Interface substitutions in a minibinder against a NifU N-terminal domain protein

The starting design was a 69-residue minibinder against the NIF system FeS cluster assembly NifU N-terminal domain-containing protein from Nevskiaceae. All structures and binding outcomes here were computed, not measured.

Target sequence: MSAPNAYGYPGPIWARFSAPTHVGDLDRPQGRLLLVEVGSPSAKSLLRLQLDLVDGGVAAARFKAYGCPTTIAVGEWLAAWLEHNTVARWPDLHAMQIREALEIPDDRAHCALMGEDAVRALHQQVAA

Starting binder: MSKSLIEELLEFIKSFLGLSEKDKLYKKIKKKILENAEEIEEKLKNGEPVTIEVEDENGVPQYATYKKN

A model of the two together, with the target as the first chain:
Amino acid sequence: MSAPNAYGYPGPIWARFSAPTHVGDLDRPQGRLLLVEVGSPSAKSLLRLQLDLVDGGVAAARFKAYGCPTTIAVGEWLAAWLEHNTVARWPDLHAMQIREALEIPDDRAHCALMGEDAVRALHQQVAA
Amino acid sequence: MSKSLIEELLEFIKSFLGLSEKDKLYKKIKKKILENAEEIEEKLKNGEPVTIEVEDENGVPQYATYKKN
């Protein structure tokens, strides 16, 4: 049983923070392994994402993170989003989409920006 | 020489967060990991993720996620 949501986090954040399914590293990638690390010194948040890119699609994505529950929820949401969205869709992802999906409040908006930064960095690696 | 699951986790923490043995944050995380080592090692052995709770310098809870490959 997950710990109770004593601090009143929005449901989408708490669900992902308390029971993430994408934590880890990739095991035996099939295609091109991509890795990004992003963070905000002011927010004391770090997010590492790994993904297995196969023919423009993501066969698997995993993350490791340090930060508040919102940071971890962003990592989980983004890993799942990547697994369902081809590279062609990555430029369409914006921090507001992440904020809306997770119900991120204004004082945590930097976590959504971190997620956007991660996808932009991944996209730059694909173009290189 | 093989490393224990706890040693691998501690190495991850140092590398991921850019910390050394001298850093107060690393010492806090290591203390929390060692205080819960049996439970953490069992989860890691079973392929389950772990979340380590630690307070930052202002007493605010922070969390680190990890899973053995």

The binder's second strand lay along a target strand, with backbone hydrogen bonds from its Tyr63 and Thr65 to target Gly67 and Ala65. The Tyr63 ring sat against a largely nonpolar patch formed by target Phe17, Cys68, Pro69 and Ile72. From the binder's first helix, Phe12, Phe16 and Leu17 covered target Leu46, Arg48 and Lys64 through Tyr66. In the binder's loops, Glu57 formed a salt bridge with target Lys44, while Pro49 and Lys67 touched target Val23. Each round was compared with the parent sequence, meaning the best design up to that point.

1. With P49L+Y63L, predicted binding was far poorer. Binder Pro49 had rested on target Val23 and binder Tyr63 on the Phe17 patch, but the variant had no reliable placement. Leucine may cover that patch less well than a broad ring, although the loop substitution could also have mattered.

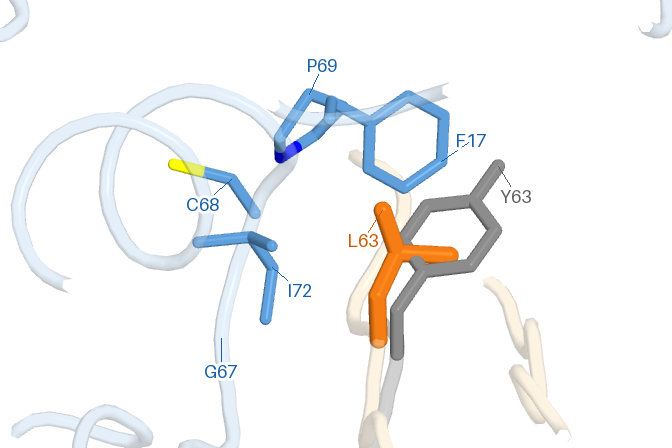
Y63L near target Phe17, Pro69 and Ile72, with the old side chain gray, the new one orange and target residues blue. In every panel, a dashed line is a polar contact in that particular model; only those that persist from model to model count as bonds in the text.

2. Due to L17M+Y63E, the modelled interaction was severely undermined, and no dependable complex emerged. Methionine kept a nonpolar side chain where binder Leu17 had met target Tyr66, whereas glutamate put a charge in place of the strand's aromatic ring. The latter seems the likelier culprit, but the two were not separated.

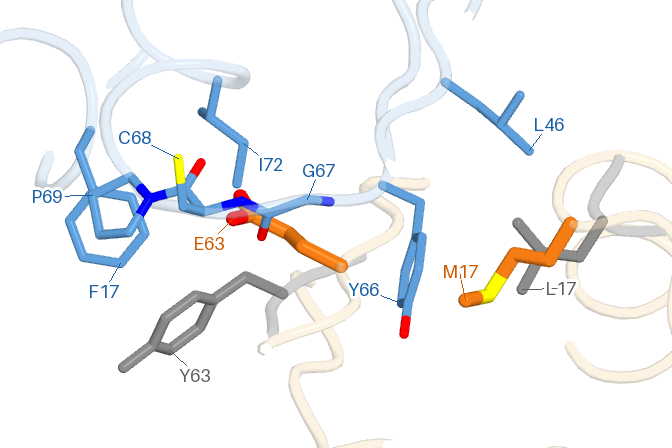
Y63E and L17M with target Phe17, Leu46, Tyr66 and Ile72, the variant overlaid on the earlier pose.

3. When F12Y+E57R went into the binder, predicted affinity fell steeply. Binder Tyr12 still lay against target Lys64, as phenylalanine had. Binder Arg57, however, placed a positive charge beside target Lys44, where there had been a salt bridge. Losing that attraction plausibly contributed, though the added hydroxyl cannot be cleared.

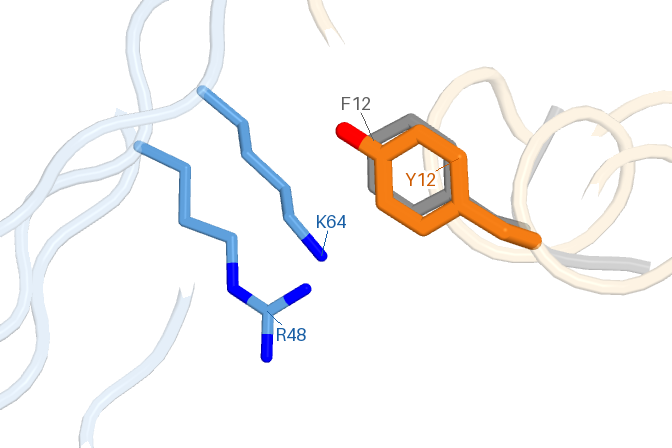
F12Y beside target Arg48 and Lys64.

4. With L17D alone, binding was expected to be much weaker. The leucine in the binder's first helix had leaned on target Tyr66, and the aspartate variant could not be placed with confidence. A short, charged side chain is costly to strip of water and probably made a poor partner for that ring.

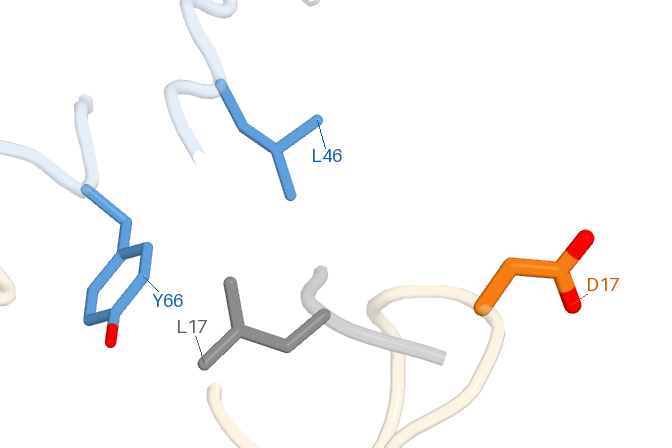
L17D with target Leu46 and Tyr66, the variant superimposed on the earlier pose.

5. L17Y+K67E badly weakened the computed interaction. The binder's original leucine had touched target Tyr66 and its lysine target Val23 and Gly24; the new contacts were uncertain. Extra bulk on the helix or the reversed charge in the loop could each have been responsible.

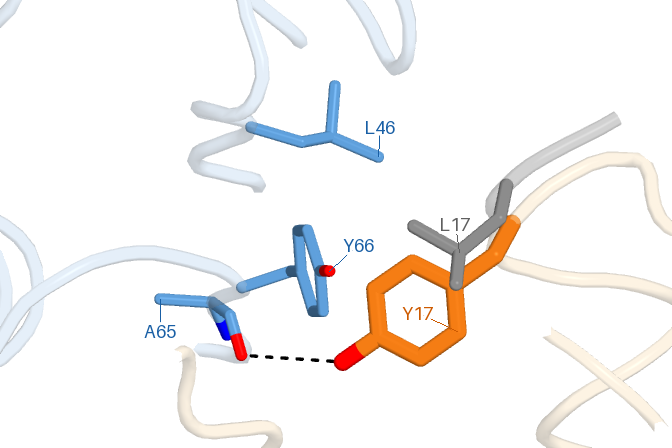
L17Y near target Leu46, Ala65 and Tyr66.

6. When Y63H+T65Q was introduced, predicted affinity dropped sharply, even though the strand pairing survived. Binder His63 still met target Phe17, Pro69 and Ile72 and added a hydrogen bond to the Gly67 backbone, but lost Cys68. Binder Gln65 stayed against target Val23 and Ile72 without threonine's side-chain bond to the Ala65 backbone. Both replacements may have been too polar for this surface.

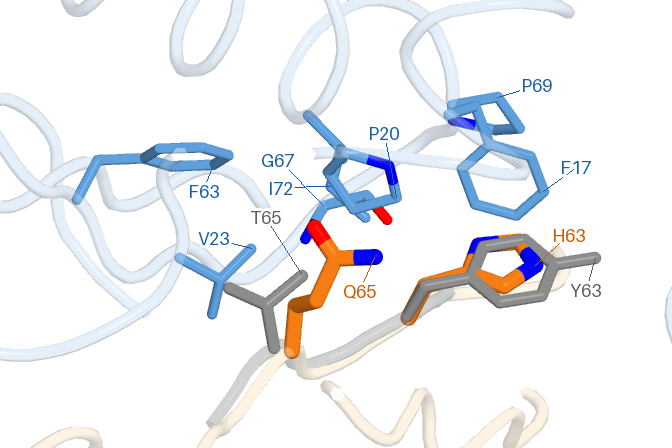
Y63H and T65Q among target Phe17, Val23, Gly67, Pro69 and Ile72.

7. With P49F+Y63V, modelled binding was far poorer, and the binder found no convincing position. A large ring replaced the binder proline next to target Val23, while a small side chain replaced the tyrosine on the target's Phe17 patch. Valine suits strands but may have lacked the reach; its share of the loss is unknown.

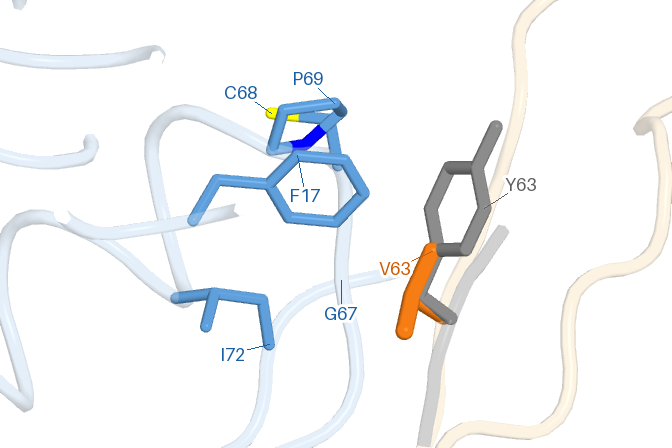
Y63V facing target Phe17, Cys68, Pro69 and Ile72.

8. Due to Q62I+T65G, the predicted interaction suffered heavily, leaving no trustworthy arrangement to inspect. Binder Gln62 had contacted target Lys44, Tyr66 and Gly67, and binder Thr65 had covered target Val23 and Ile72. Glycine offers no side chain and tends to loosen strands, which makes it a reasonable but unproven suspect.

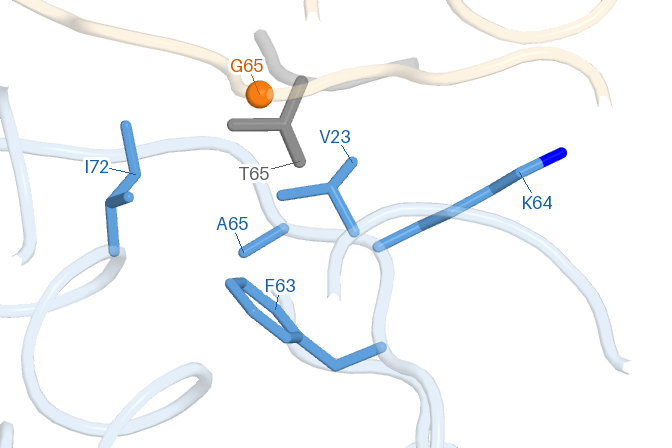
T65G near target Val23, Ala65 and Ile72.

9. When Y63P was put in, computed affinity plunged, and the binding geometry became uncertain. Proline lacks both an aromatic ring and an amide hydrogen, and it fits poorly within strands. It probably compromised the backbone pairing with target Gly67 as well as the packing around target Phe17.

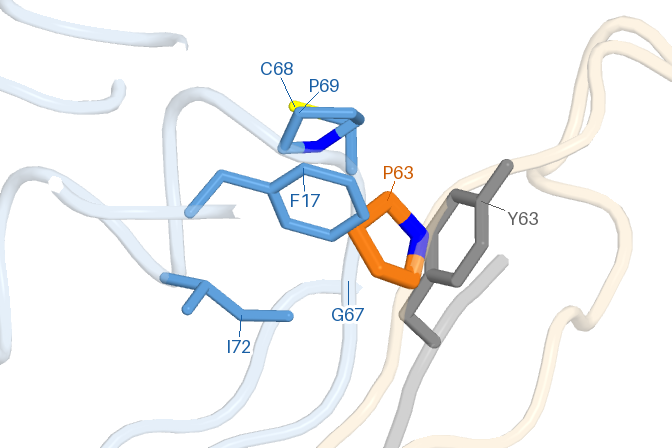
Y63P with target Phe17, Gly67 and Pro69, the variant overlaid on the earlier pose.

10. With L17S+Y66E, binding was predicted to be much worse. Binder Leu17 had met target Tyr66, while the binder's own Tyr66 had lain along target Lys64. Glutamate might seem a natural partner for that lysine, but no credible complex resulted. Both substitutions removed nonpolar surface, a possible explanation.

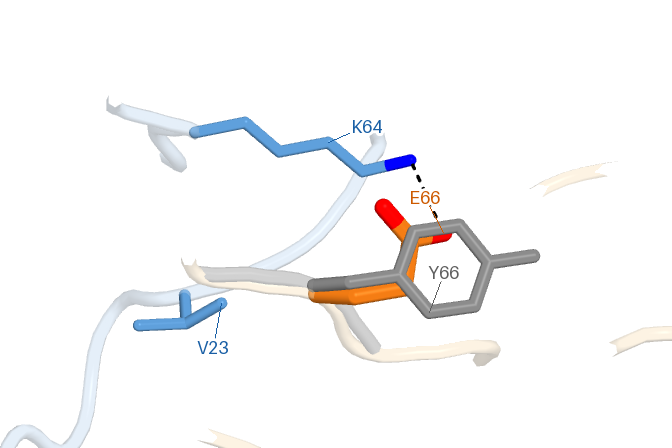
Binder Y66E beside target Val23 and Lys64.

11. F12Q left the modelled interaction essentially undisturbed, and the parent sequence was kept. Binder Gln12 hydrogen-bonded to target Lys64 instead of packing against it. Elsewhere, binder Leu25 reached target Tyr66 and binder Asn69 bonded to the target Asp25 backbone. Binder Gln62 traded its bond to target Lys44 for packing and lost Gly67. The gains and losses apparently balanced.

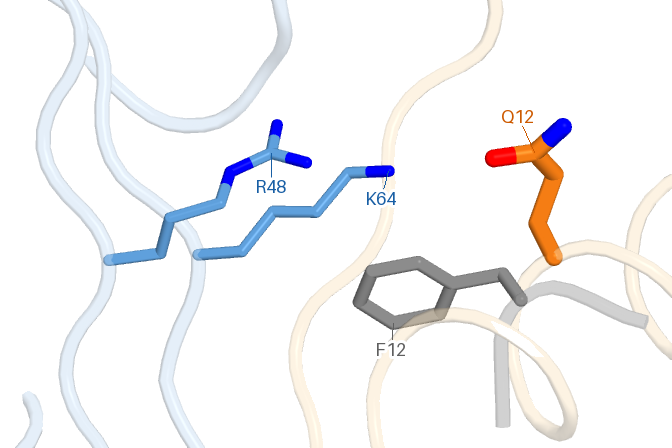
F12Q next to target Arg48 and Lys64.

12. When Q62V went into the binder, predicted affinity rose, and the variant became the parent sequence. Glutamine had hydrogen-bonded to the backbone of target Lys44; valine packed against that residue and kept the contacts with target Tyr66 and Gly67. A compact, beta-branched side chain may have steadied the strand while costing less to bury than an amide.

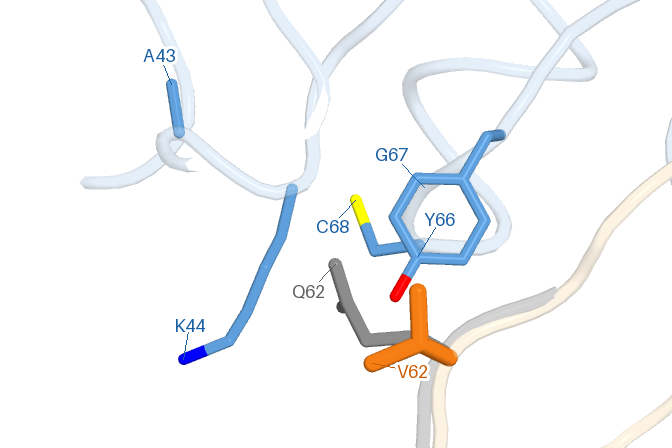
Q62V among target Lys44, Tyr66 and Gly67.

13. With Y63F, binding was expected to be comparable, and the substitution was not carried forward. Phenylalanine retained the contacts with target Phe17, Cys68, Pro69 and Ile72 and the backbone pairing with Gly67. This suggests that the ring did the work and the hydroxyl added little.

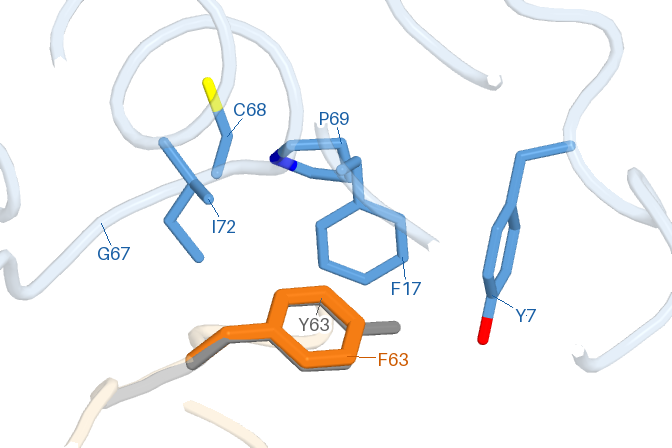
Y63F with target Tyr7, Phe17, Cys68, Pro69 and Ile72.

14. Due to Y63R, the computed interaction was greatly weakened, with no reliable docking. Arginine is large, but its flexible, charged side chain was presumably a poor replacement for a ring on the target's Phe17 patch. Here the loss could be assigned to binder position 63 alone.

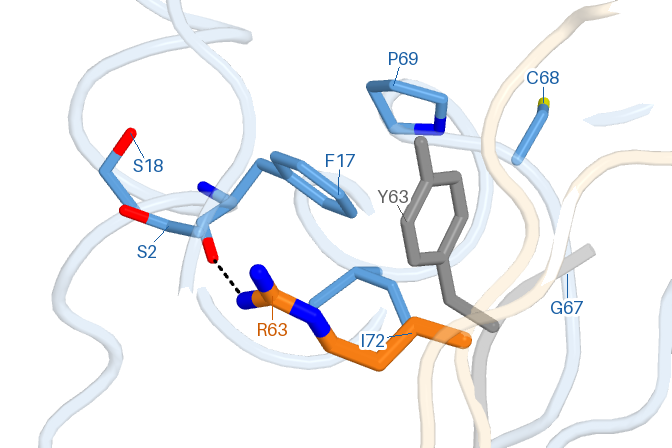
Y63R near target Phe17, Ser18, Pro69 and Ile72.

15. When F16Y+E57R was introduced, predicted affinity fell a long way. Binder Tyr16 kept phenylalanine's contacts and added hydrogen bonds to the backbone of target Lys64 and Ala65. Binder Arg57 merely rested against target Lys44, which lost its salt bridges to both Glu57 and neighboring Asp56 of the parent sequence. New contacts from binder Thr51, Val54 and Glu55 did not compensate. Lost charge pairing again looked likely, though burying a hydroxyl might also have cost something.

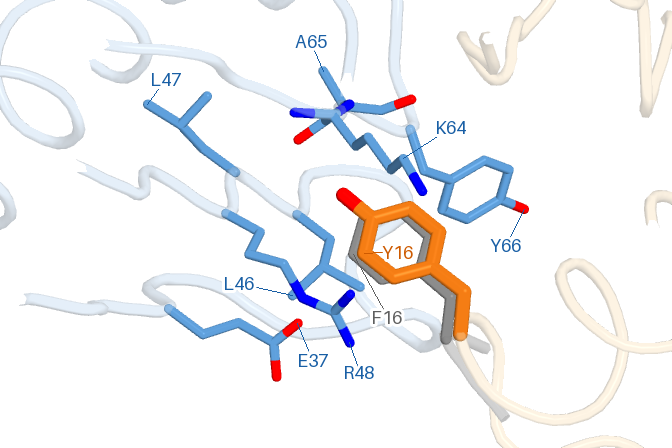
F16Y among target Leu46, Arg48, Lys64 and Ala65.

16. With L17V, modelled binding was poorer. In the parent sequence, Leu17 reached both Pro41 and Tyr66 of the target; valine kept only Tyr66, which binder Phe16 now also touched. Nonpolar character alone seemed insufficient, and leucine's longer reach or greater preference for helices may explain the difference.

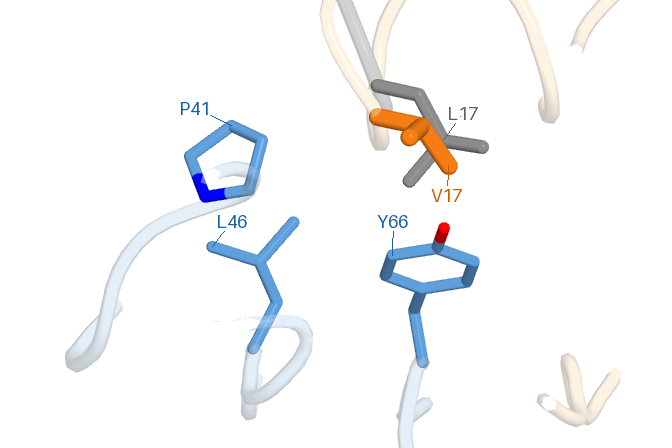
L17V beside target Pro41, Leu46 and Tyr66.

17. Due to I29F+T65V, the predicted interaction was reinforced, and both joined Q62V in the parent sequence. In the binder's second helix, Phe29 reached target Tyr66, whereas isoleucine had made no lasting contact. Binder Val65 gave up threonine's side-chain hydrogen bond but kept the strand pairing, and packed against target Lys64 and Ala65 as well as Val23 and Ile72. Binder Phe16 gained target Glu37, and binder Val62 lost target Gly67. Broader nonpolar packing probably helped, but neither substitution can be credited alone.

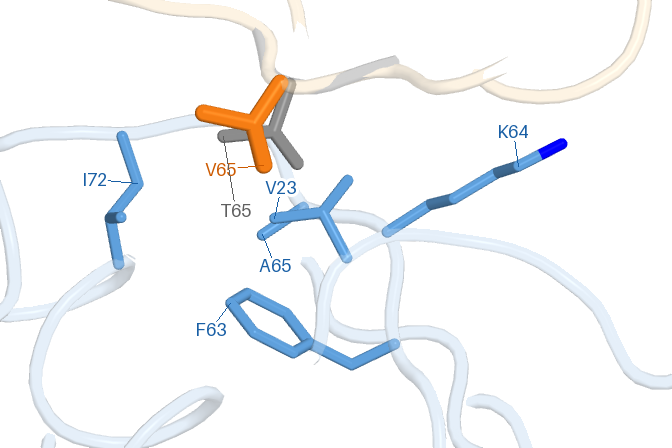
T65V among target Val23, Lys64, Ala65 and Ile72.

18. When A64L was put in, computed affinity held, and the parent sequence stayed unchanged. Binder Ala64 had only grazed target Ala65 and Tyr66, while leucine made proper contact with Tyr66. Other binder residues already surrounded that ring, so perhaps little was left to gain.

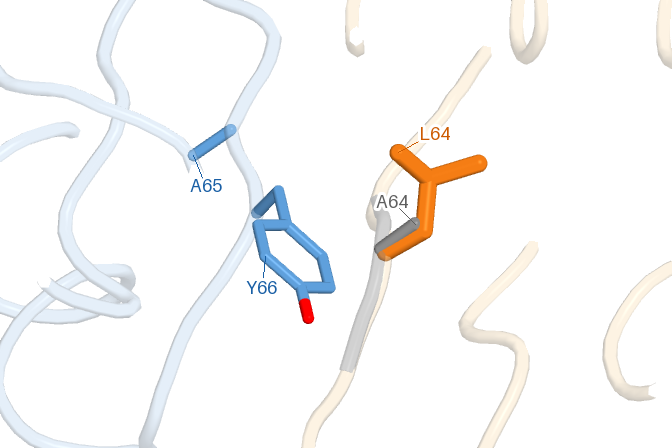
A64L next to target Ala65 and Tyr66.

19. With F12I+E57Y, binding was predicted to be far poorer. Binder Ile12 scarcely reached target Lys64, on which phenylalanine had rested. Binder Tyr57 lay against target Lys44, but the salt bridges from binder positions 56 and 57 disappeared. New contacts from binder Leu25, Thr51 and Glu55 did not rescue it, and the losses at either lysine could have been responsible.

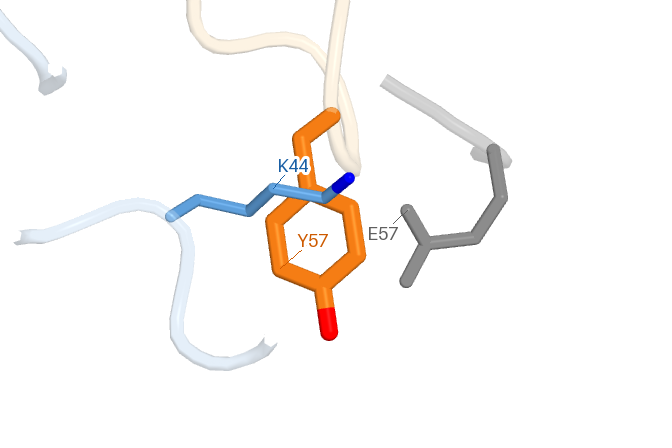
E57Y beside target Lys44, with the old binder overlaid on the new pose.

The best design overall was Q62V+I29F+T65V, from round 17. It had a confidently modelled interface and was predicted to bind better than the starting design.

Final binder: MSKSLIEELLEFIKSFLGLSEKDKLYKKFKKKILENAEEIEEKLKNGEPVTIEVEDENGVPVYAVYKKN

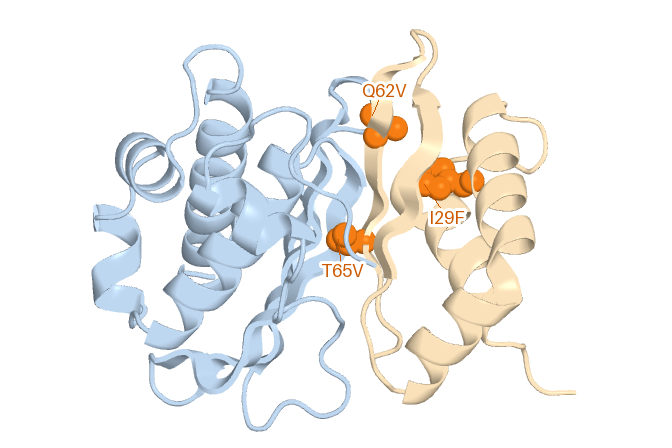
The whole final complex, with the target pale blue, the binder pale orange and the I29F, Q62V and T65V side chains as orange spheres.

For this target, the predictions favor a binder strand paired with target Ala65 and Gly67, carrying tyrosine or phenylalanine at position 63 for the patch around target Phe17. They favor valine at binder position 62, and valine at 65 together with phenylalanine at 29. On the binder's first helix, they support keeping Leu17 against target Pro41 and Tyr66, alongside the broadly packed Phe16. Acidic residues at binder positions 56 and 57 appear worth keeping for target Lys44, although Glu57 was never changed alone. There was some latitude at binder positions 12 and 64, which tolerated glutamine and leucine respectively.

The predictions argue against proline or arginine at binder position 63 and against a shorter or acidic residue at 17. Less directly, through paired substitutions, they disfavor aliphatic, acidic or histidine side chains at 63, glycine or glutamine at 65, and removing the negative charge at 57. Added hydrogen bonds were no guarantee of a gain, and both predicted improvements gave one up while adding nonpolar packing.